# Reshaping a minibinder against LarE

The target is the bacterial ATP-dependent sacrificial sulfur transferase LarE.

Target sequence: MTLPEKYTHLQEILRDMGSVLVAFSGGVDSTFVTKVARDVLRDAAQAATAWSENYPEISRAELTQLAEHLGIRHHLLTYNELTIPHFEENPPDRCYFCKHYLFNQFLRIAKEQGLRYVVDGSNADDVNDFRPGMRALQELGIRSPLREASLAKQDIRTLSQQLELPTWDKPSMPCLATRVPYGTPISPEVLHMIGEAEAFLRSLHFTHLRVRHHDHIARIEVTREEMLRILTEQLDAQIVARFKEIGYTYVTLDLQGFRSGSMNEVLAT

Starting binder sequence: MKAKRLAVNILVNKETGEYRAFAILHYDDGSYESYEIPVDAVEEVVEDAIKDGFKIEGVDVYYYDDDDDDEDPY

In silico complex, binder last:
Amino acid sequence: MTLPEKYTHLQEILRDMGSVLVAFSGGVDSTFVTKVARDVLRDAAQAATAWSENYPEISRAELTQLAEHLGIRHHLLTYNELTIPHFEENPPDRCYFCKHYLFNQFLRIAKEQGLRYVVDGSNADDVNDFRPGMRALQELGIRSPLREASLAKQDIRTLSQQLELPTWDKPSMPCLATRVPYGTPISPEVLHMIGEAEAFLRSLHFTHLRVRHHDHIARIEVTREEMLRILTEQLDAQIVARFKEIGYTYVTLDLQGFRSGSMNEVLAT
Amino acid sequence: MKAKRLAVNILVNKETGEYRAFAILHYDDGSYESYEIPVDAVEEVVEDAIKDGFKIEGVDVYYYDDDDDDEDPY
């Protein structure tokens, strides 16, 4: 199918749903779904965000401004992921429990508002990387219109750019729990340490970064160019000093570099 | 409350090949519990649940590593 055919198909899918609540994270995919749902369904499309109390990547102001830009009625609720059953144990199927909890909240809002479906931003590339969270969505009857229309990540970015959405080139915003090895308990202290470490690196103008948490060891992932920058600009001592203040004993650089699930997005910019 | 639905998540570490299996029991009040089971017990657990009248939501295999990032959370 061509890109215009996929876009028309997405519009038909949303129209046939009749009314929707979009799980709106402020990322590329969910913003695009929200925009198209608003265009097709008008007041029969609403959006909801579950705002994490623990180190969210996007500010509340940015999220509110984005919803205002889209012209959609927006529900904001707060949550603490540490209250989600089994989350703090950090099992390898953690995403199942997160999605199950969050989308139950969205289903309650949709019921209160008389909306027929809750939809998410899952895309066609997610089918090739099947995850426990998709099982939770299936169990709850959540629809995934981008995936149903066979829209891949690059398709969504291209259409988002054509629609002049400010999110079209935005990198993914995975939660901080992804920095903790599965099986290692997640605590407020651990999330705070990771958040402080990543914030410090951002203050030094690193843009594609992760701080992987291994108890007393911090494993920094940055691009290869940024690895060279650390040494050539002599930032290493500052980084070590700050990370030791945060609570890490050893500060390390991952020689494989930044290689998260957002690597294709990095390469495309 | 009584458990009426069972899901099984089988997780395979991409780096080590280690298998882990988790049984998720869903109760009538919308609550759930998860516990790890031996991978070689999965078939027996599912068979017993069917005999006890459970709905089987699914038995699925997922691949992961410790450095995987989700895309956006939703």

All structures and effects on binding described here are computed predictions, not measurements.

## The second strand and the acidic tail

If we introduce p.Arg20Ile, the model predicts tighter binding. The binder's second-strand Arg20 only grazes target Pro92, and isoleucine does the same, so the contacts do not explain the gain. Isoleucine's general preference for strands may help. This design becomes the current lead.

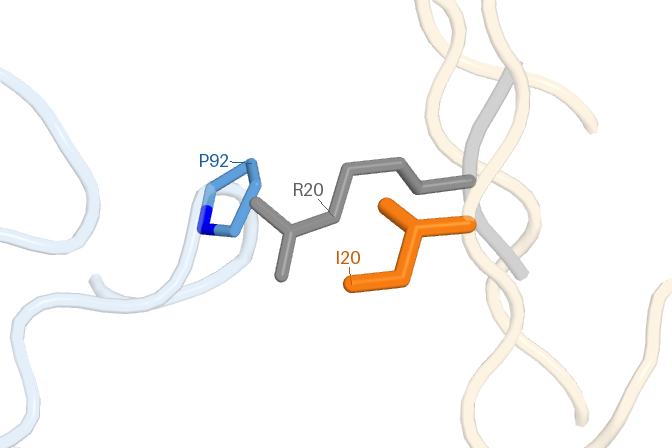
The p.Arg20Ile change near target Pro92, with the old side chain gray, the new one orange and target residues blue. The close-ups each come from a single predicted structure, whose polar contacts are dashed; a bond that most other predictions lack is treated as absent in the text.

Once p.Glu71Asp is introduced, the binder is predicted to become neither tighter nor weaker. In the binder's acidic tail, Glu71 brushes target Asp126, Ser172 and Pro174, while the shorter aspartate brushes Arg131 and Pro174. Neither grips anything firmly, and the change is dropped.

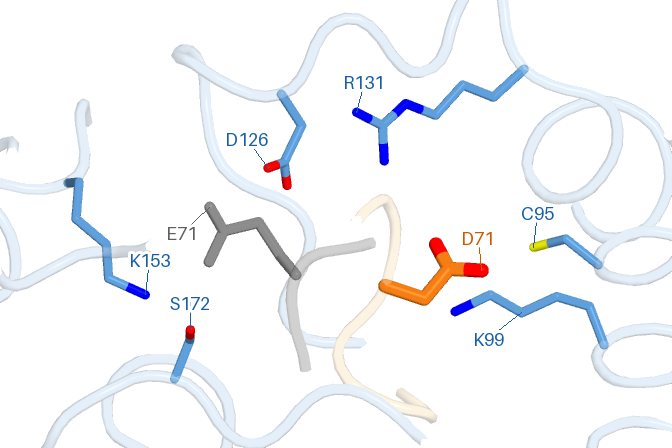
The p.Glu71Asp change amid target Lys99, Asp126, Arg131 and Ser172.

## The face of the sheet

The design with p.Leu11Phe and p.Asp60Glu behaves in the model as a severely compromised binder. In the current lead, first-strand Leu11 rests against target Pro92 and Asp93, and fourth-strand Asp60 forms a salt bridge with target Arg135. The new design cannot be placed reliably on the target. Larger side chains may crowd these sites, but either change could be responsible, and both are discarded.

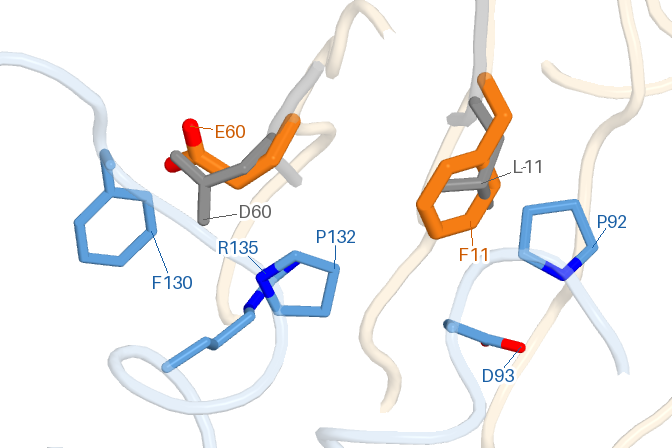
The p.Leu11Phe and p.Asp60Glu changes beside target Pro92, Asp93 and Arg135.

If p.Phe22Tyr, p.Tyr32Phe and p.Asp65Glu go ahead, the current lead is expected to remain by far the better binder. Its Phe22 covers target Pro91, Pro92 and Asp93. Its third-strand Tyr32 lies against target Pro85, His86 and Phe97 and hydrogen-bonds to the Pro85 backbone, while its Asp65 only skims target Tyr182.

The new design has no dependable binding arrangement and is set aside. Adding a hydroxyl to one contacting ring or removing it from the other could be costly, though neither effect is isolated.

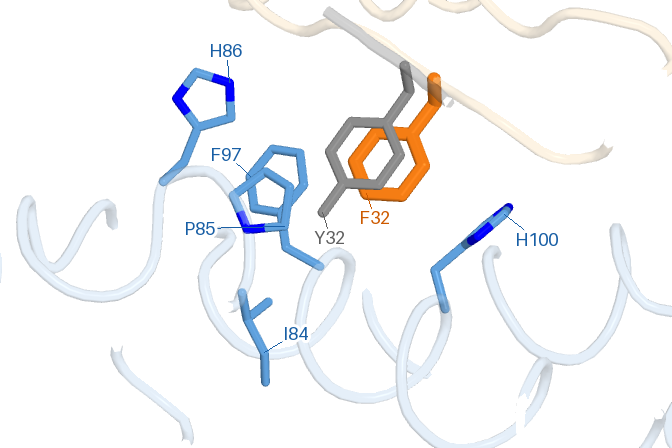
The p.Tyr32Phe change beside target Pro85, His86 and Phe97.

## The binder's loops

If we introduce p.Glu57Pro and p.Glu71Gln, we can expect looser binding. Proline removes the like-charge pairing of binder Glu57 with target Glu139 and makes no lasting contact itself. Binder Gln71 gains a hydrogen bond to target Asp126, and binder Asp68 a salt bridge to target Arg131, although binder Pro73 loses its backbone hydrogen bond to target Lys99.

These mostly attractive-looking contacts do not account for the decline; proline may strain its loop. Neither change is kept.

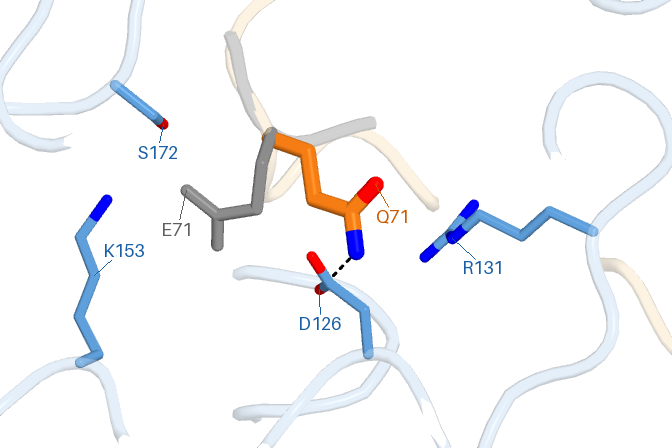
The p.Glu71Gln change near target Asp126, Arg131, Lys153 and Ser172.

## Around target Asp93 and Tyr96

Once p.Asn9His, p.Leu11Met and p.Glu33Asp are introduced, the design becomes a tighter binder in the prediction. Binder His9 keeps the asparagine's hydrogen bond to target Asp93 and leans its ring against target Tyr96. Flexible Met11 retains leucine's contacts with target Pro92 and Asp93 and also reaches Pro132. Binder position 33 stays at the fringe of target His86.

The broader reach of the first strand plausibly outweighs losses elsewhere, including binder Ile24's contact with target Tyr96, but no single change can claim the credit. All three enter the current lead.

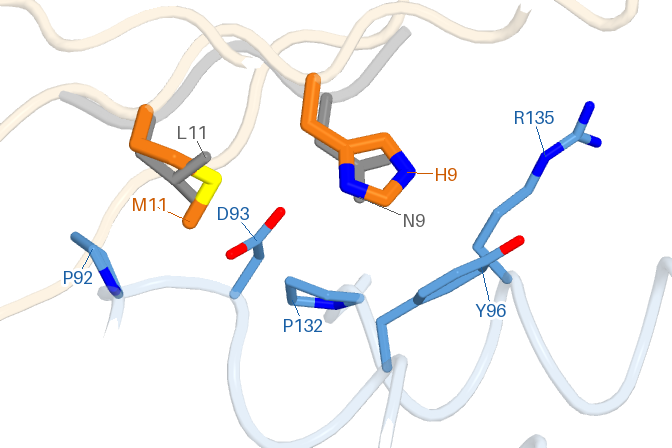
The p.Leu11Met and p.Asn9His changes beside target Pro92, Asp93, Tyr96 and Pro132.

## The third strand and the end of the tail

The design with p.Tyr32Lys, p.Glu71Leu and p.Pro73Leu is modelled as a badly compromised binder. The current lead's Tyr32 nestles among target Pro85, His86, Phe97 and His100, whereas its Glu71 and Pro73 make only glancing contacts near target Lys99 and Pro174. No convincing complex emerges, so the changes are dropped. Lysine seems ill suited to that ring-lined patch, though the leucines may also disturb the tail.

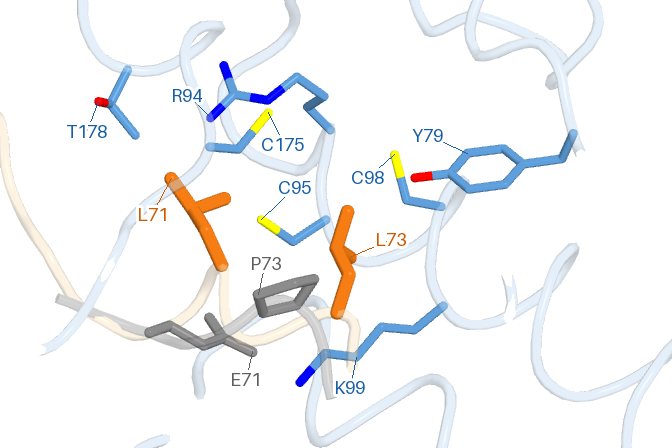
The p.Glu71Leu and p.Pro73Leu changes near target Cys95, Lys99 and Cys175.

If p.Glu71Asp goes ahead in this newer background, the current lead is predicted to be matched as a binder. Faint contacts with target Lys99, Arg131 and Pro174 give way to a like-charge approach to target Asp126, and binder Tyr74 loses its backbone hydrogen bond to target Ser25. Neither seems to matter much, and Glu71 stays.

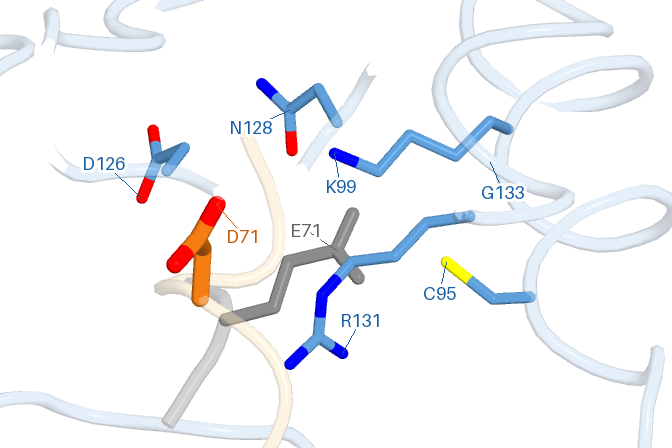
The p.Glu71Asp change near target Lys99, Asp126 and Arg131.

If we introduce p.Tyr62Phe and p.Tyr74Asp, the prediction is tighter binding. Binder Phe62 keeps the tyrosine's contacts with target Phe130, Arg131 and Pro132 and adds Arg135. At the binder's tip, Tyr74 sits among largely nonpolar target residues, including Phe24, Leu102, Phe103 and Phe106. Asp74 instead hydrogen-bonds to target Ser25 and Ser30 and to the backbone from Gly27 through Ser30.

A glycine-rich loop entering a helix presents backbone NH groups that can cradle a negative charge, which probably offsets the nearby target Asp29. The two changes are not separated, and both join the current lead.

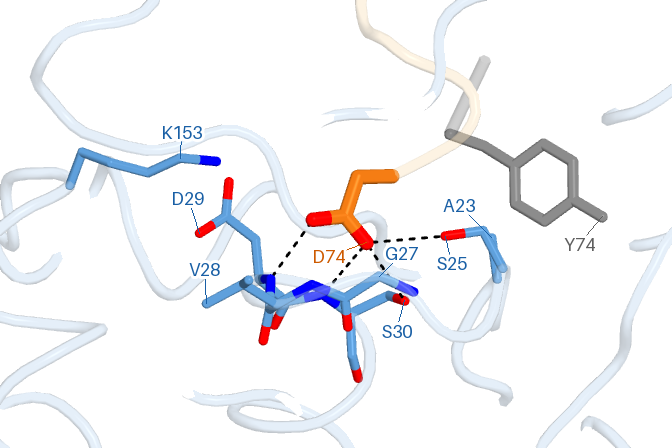
The p.Tyr74Asp change beside target Ser25, Gly27, Val28, Asp29 and Ser30.

## The aromatic patch and the arginine cluster

Once p.Tyr32Trp, p.Asp69Asn and p.Asp72Ser are introduced, the binder is expected to become neither tighter nor weaker. Binder Trp32 keeps the hydrogen bond to the target's Pro85 backbone and trades His86 for Ile84, His100 and Tyr101. Neutral Asn69 gives up salt bridges to target Arg210 and Arg212, and Ser72 gives up its bridge to target Lys99. The larger ring may compensate, or those bridges may contribute little. The current lead stands.

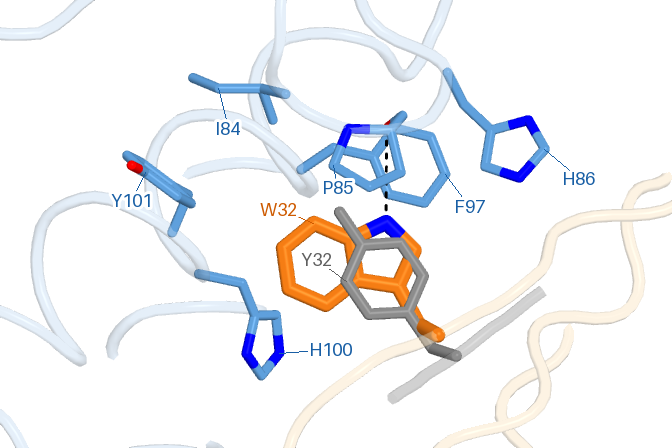
The p.Tyr32Trp change among target Ile84, Pro85, Phe97, His100 and Tyr101.

The design with p.His9Tyr, p.Ser34Tyr and p.Asp67Ser behaves as a heavily compromised binder in the prediction. In the current lead, His9 bonds to target Asp93, small Ser34 fits against target His86 and Phe97, and Asp67 forms salt bridges with target Arg212, Arg219 and Arg259. The new position on the target is too uncertain to interpret. Lost charge pairing or crowding by either tyrosine could be the cause, and none of the changes is retained.

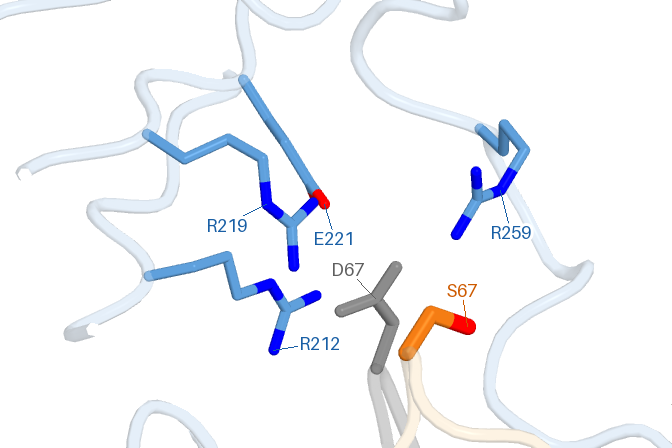
The p.Asp67Ser change, laid onto the earlier design's pose, near target Arg212, Arg219, Glu221 and Arg259.

If p.His26Val and p.Ser34Thr go ahead, the current lead is predicted to stay the better binder. Its His26 hydrogen-bonds to target Tyr96 and rests against Tyr96 and His100, whereas valine scarcely reaches Tyr96. Binder Thr34 still contacts target His86 and Phe97 but lacks the backbone hydrogen bond to His86. Losing these polar links is a plausible cause, and both changes are discarded.

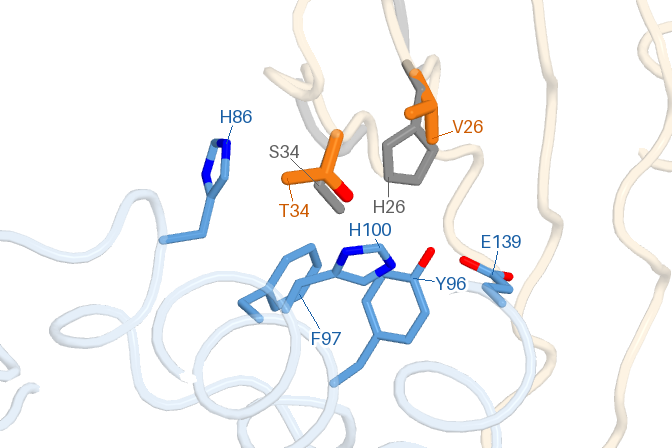
The p.Ser34Thr and p.His26Val changes near target His86, Tyr96, Phe97 and His100.

## The edges of the interface

If we introduce p.Ala7Val, the model shows steady binding. Like alanine, this first-strand valine only brushes target Tyr96 and Glu139, so the added bulk apparently finds little to grip. Ala7 stays.

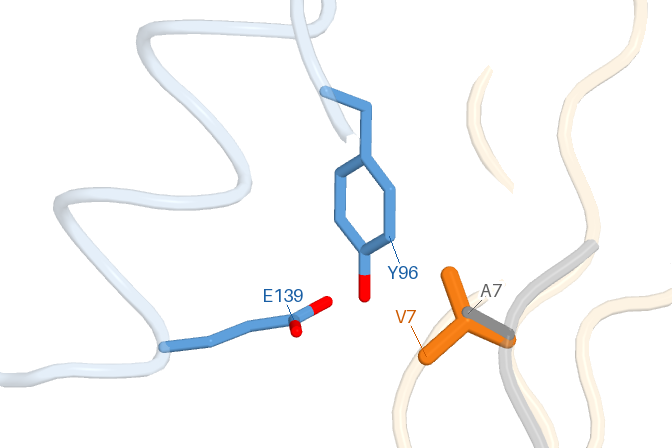
The p.Ala7Val change near target Tyr96 and Glu139.

Once p.Ala7Leu, p.Lys14Arg and p.Val61Met are introduced, the binder is again predicted to be neither tighter nor weaker. Binder Leu7 now reaches target Tyr96 and Arg135, and Arg14 forms a salt bridge with target Asp129 where lysine had no steady partner. Binder position 61 remains out of contact. The additions bring no net benefit, perhaps because binder Asp74 loses its bond to the target's Gly27 backbone, and they are not kept.

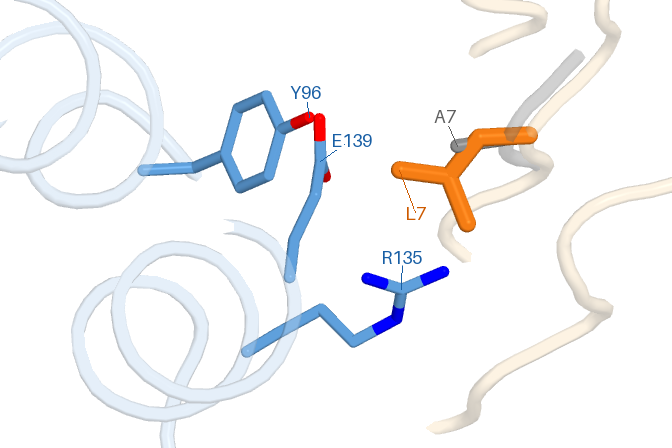
The p.Ala7Leu change near target Tyr96, Arg135 and Glu139.

The design with p.Glu71Asp, now alongside Asp74, is modelled as equivalent to the current lead. Binder Glu71 has no stable partner, while aspartate touches target Cys175 and forms a backbone-to-backbone hydrogen bond with it. Binder Asp74 again loses its link to target Gly27. The shifts may cancel, and Glu71 stays.

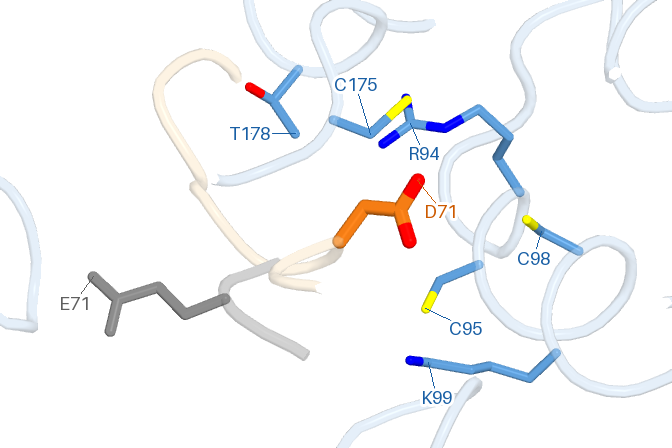
The p.Glu71Asp change near target Cys95, Lys99 and Cys175, with the old binder laid onto the new pose.

## The complete interface

The best design carries p.Asn9His, p.Leu11Met, p.Arg20Ile, p.Glu33Asp, p.Tyr62Phe and p.Tyr74Asp. It is predicted to bind far better than the starting binder, with a confidently modelled interface.

Final binder sequence: MKAKRLAVHIMVNKETGEYIAFAILHYDDGSYDSYEIPVDAVEEVVEDAIKDGFKIEGVDVFYYDDDDDDEDPD

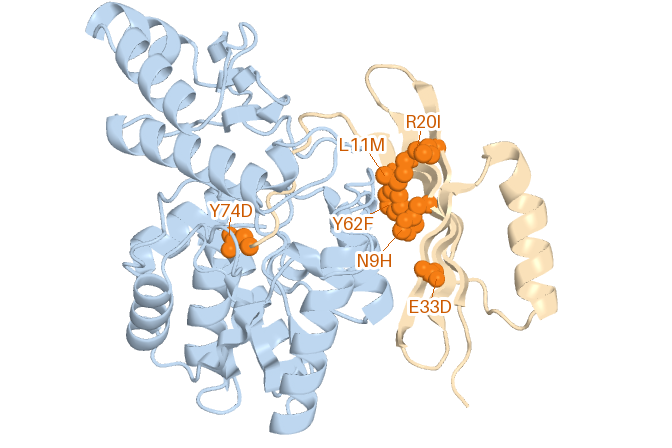
The final complex, with the target pale blue, the binder pale orange and side chains that differ from the start as orange spheres.

The predictions favor a sheet that covers the target with rings and nonpolar side chains. Binder His9, Met11 and Phe22 engage the target's Pro91 to Tyr96 stretch, and binder His26 bonds to target Tyr96. Binder Phe62 lies along target Phe130 to Pro132, while binder Asp60 pairs with target Arg135. Around target Pro85 and Phe97, the favored designs offer a hydrogen-bonding aromatic at position 32 and a small serine at 34.

In the tail, the predictions favor carboxylates at binder position 67, facing the arginine cluster, and at 74, in the target's Ser25 to Ser30 loop. The charges at 69 and 72 appear more negotiable, at least alongside Trp32, and modest swaps at 7 and 71 offer no gain.

Changes to be wary of include bulky aromatics at binder positions 9, 11 and 34, tyrosine at 22, valine at 26, phenylalanine or lysine at 32, proline at 57, glutamate at 60 and loss of the charge at 67. Each appears only in combination with other changes, so its individual cost remains uncertain.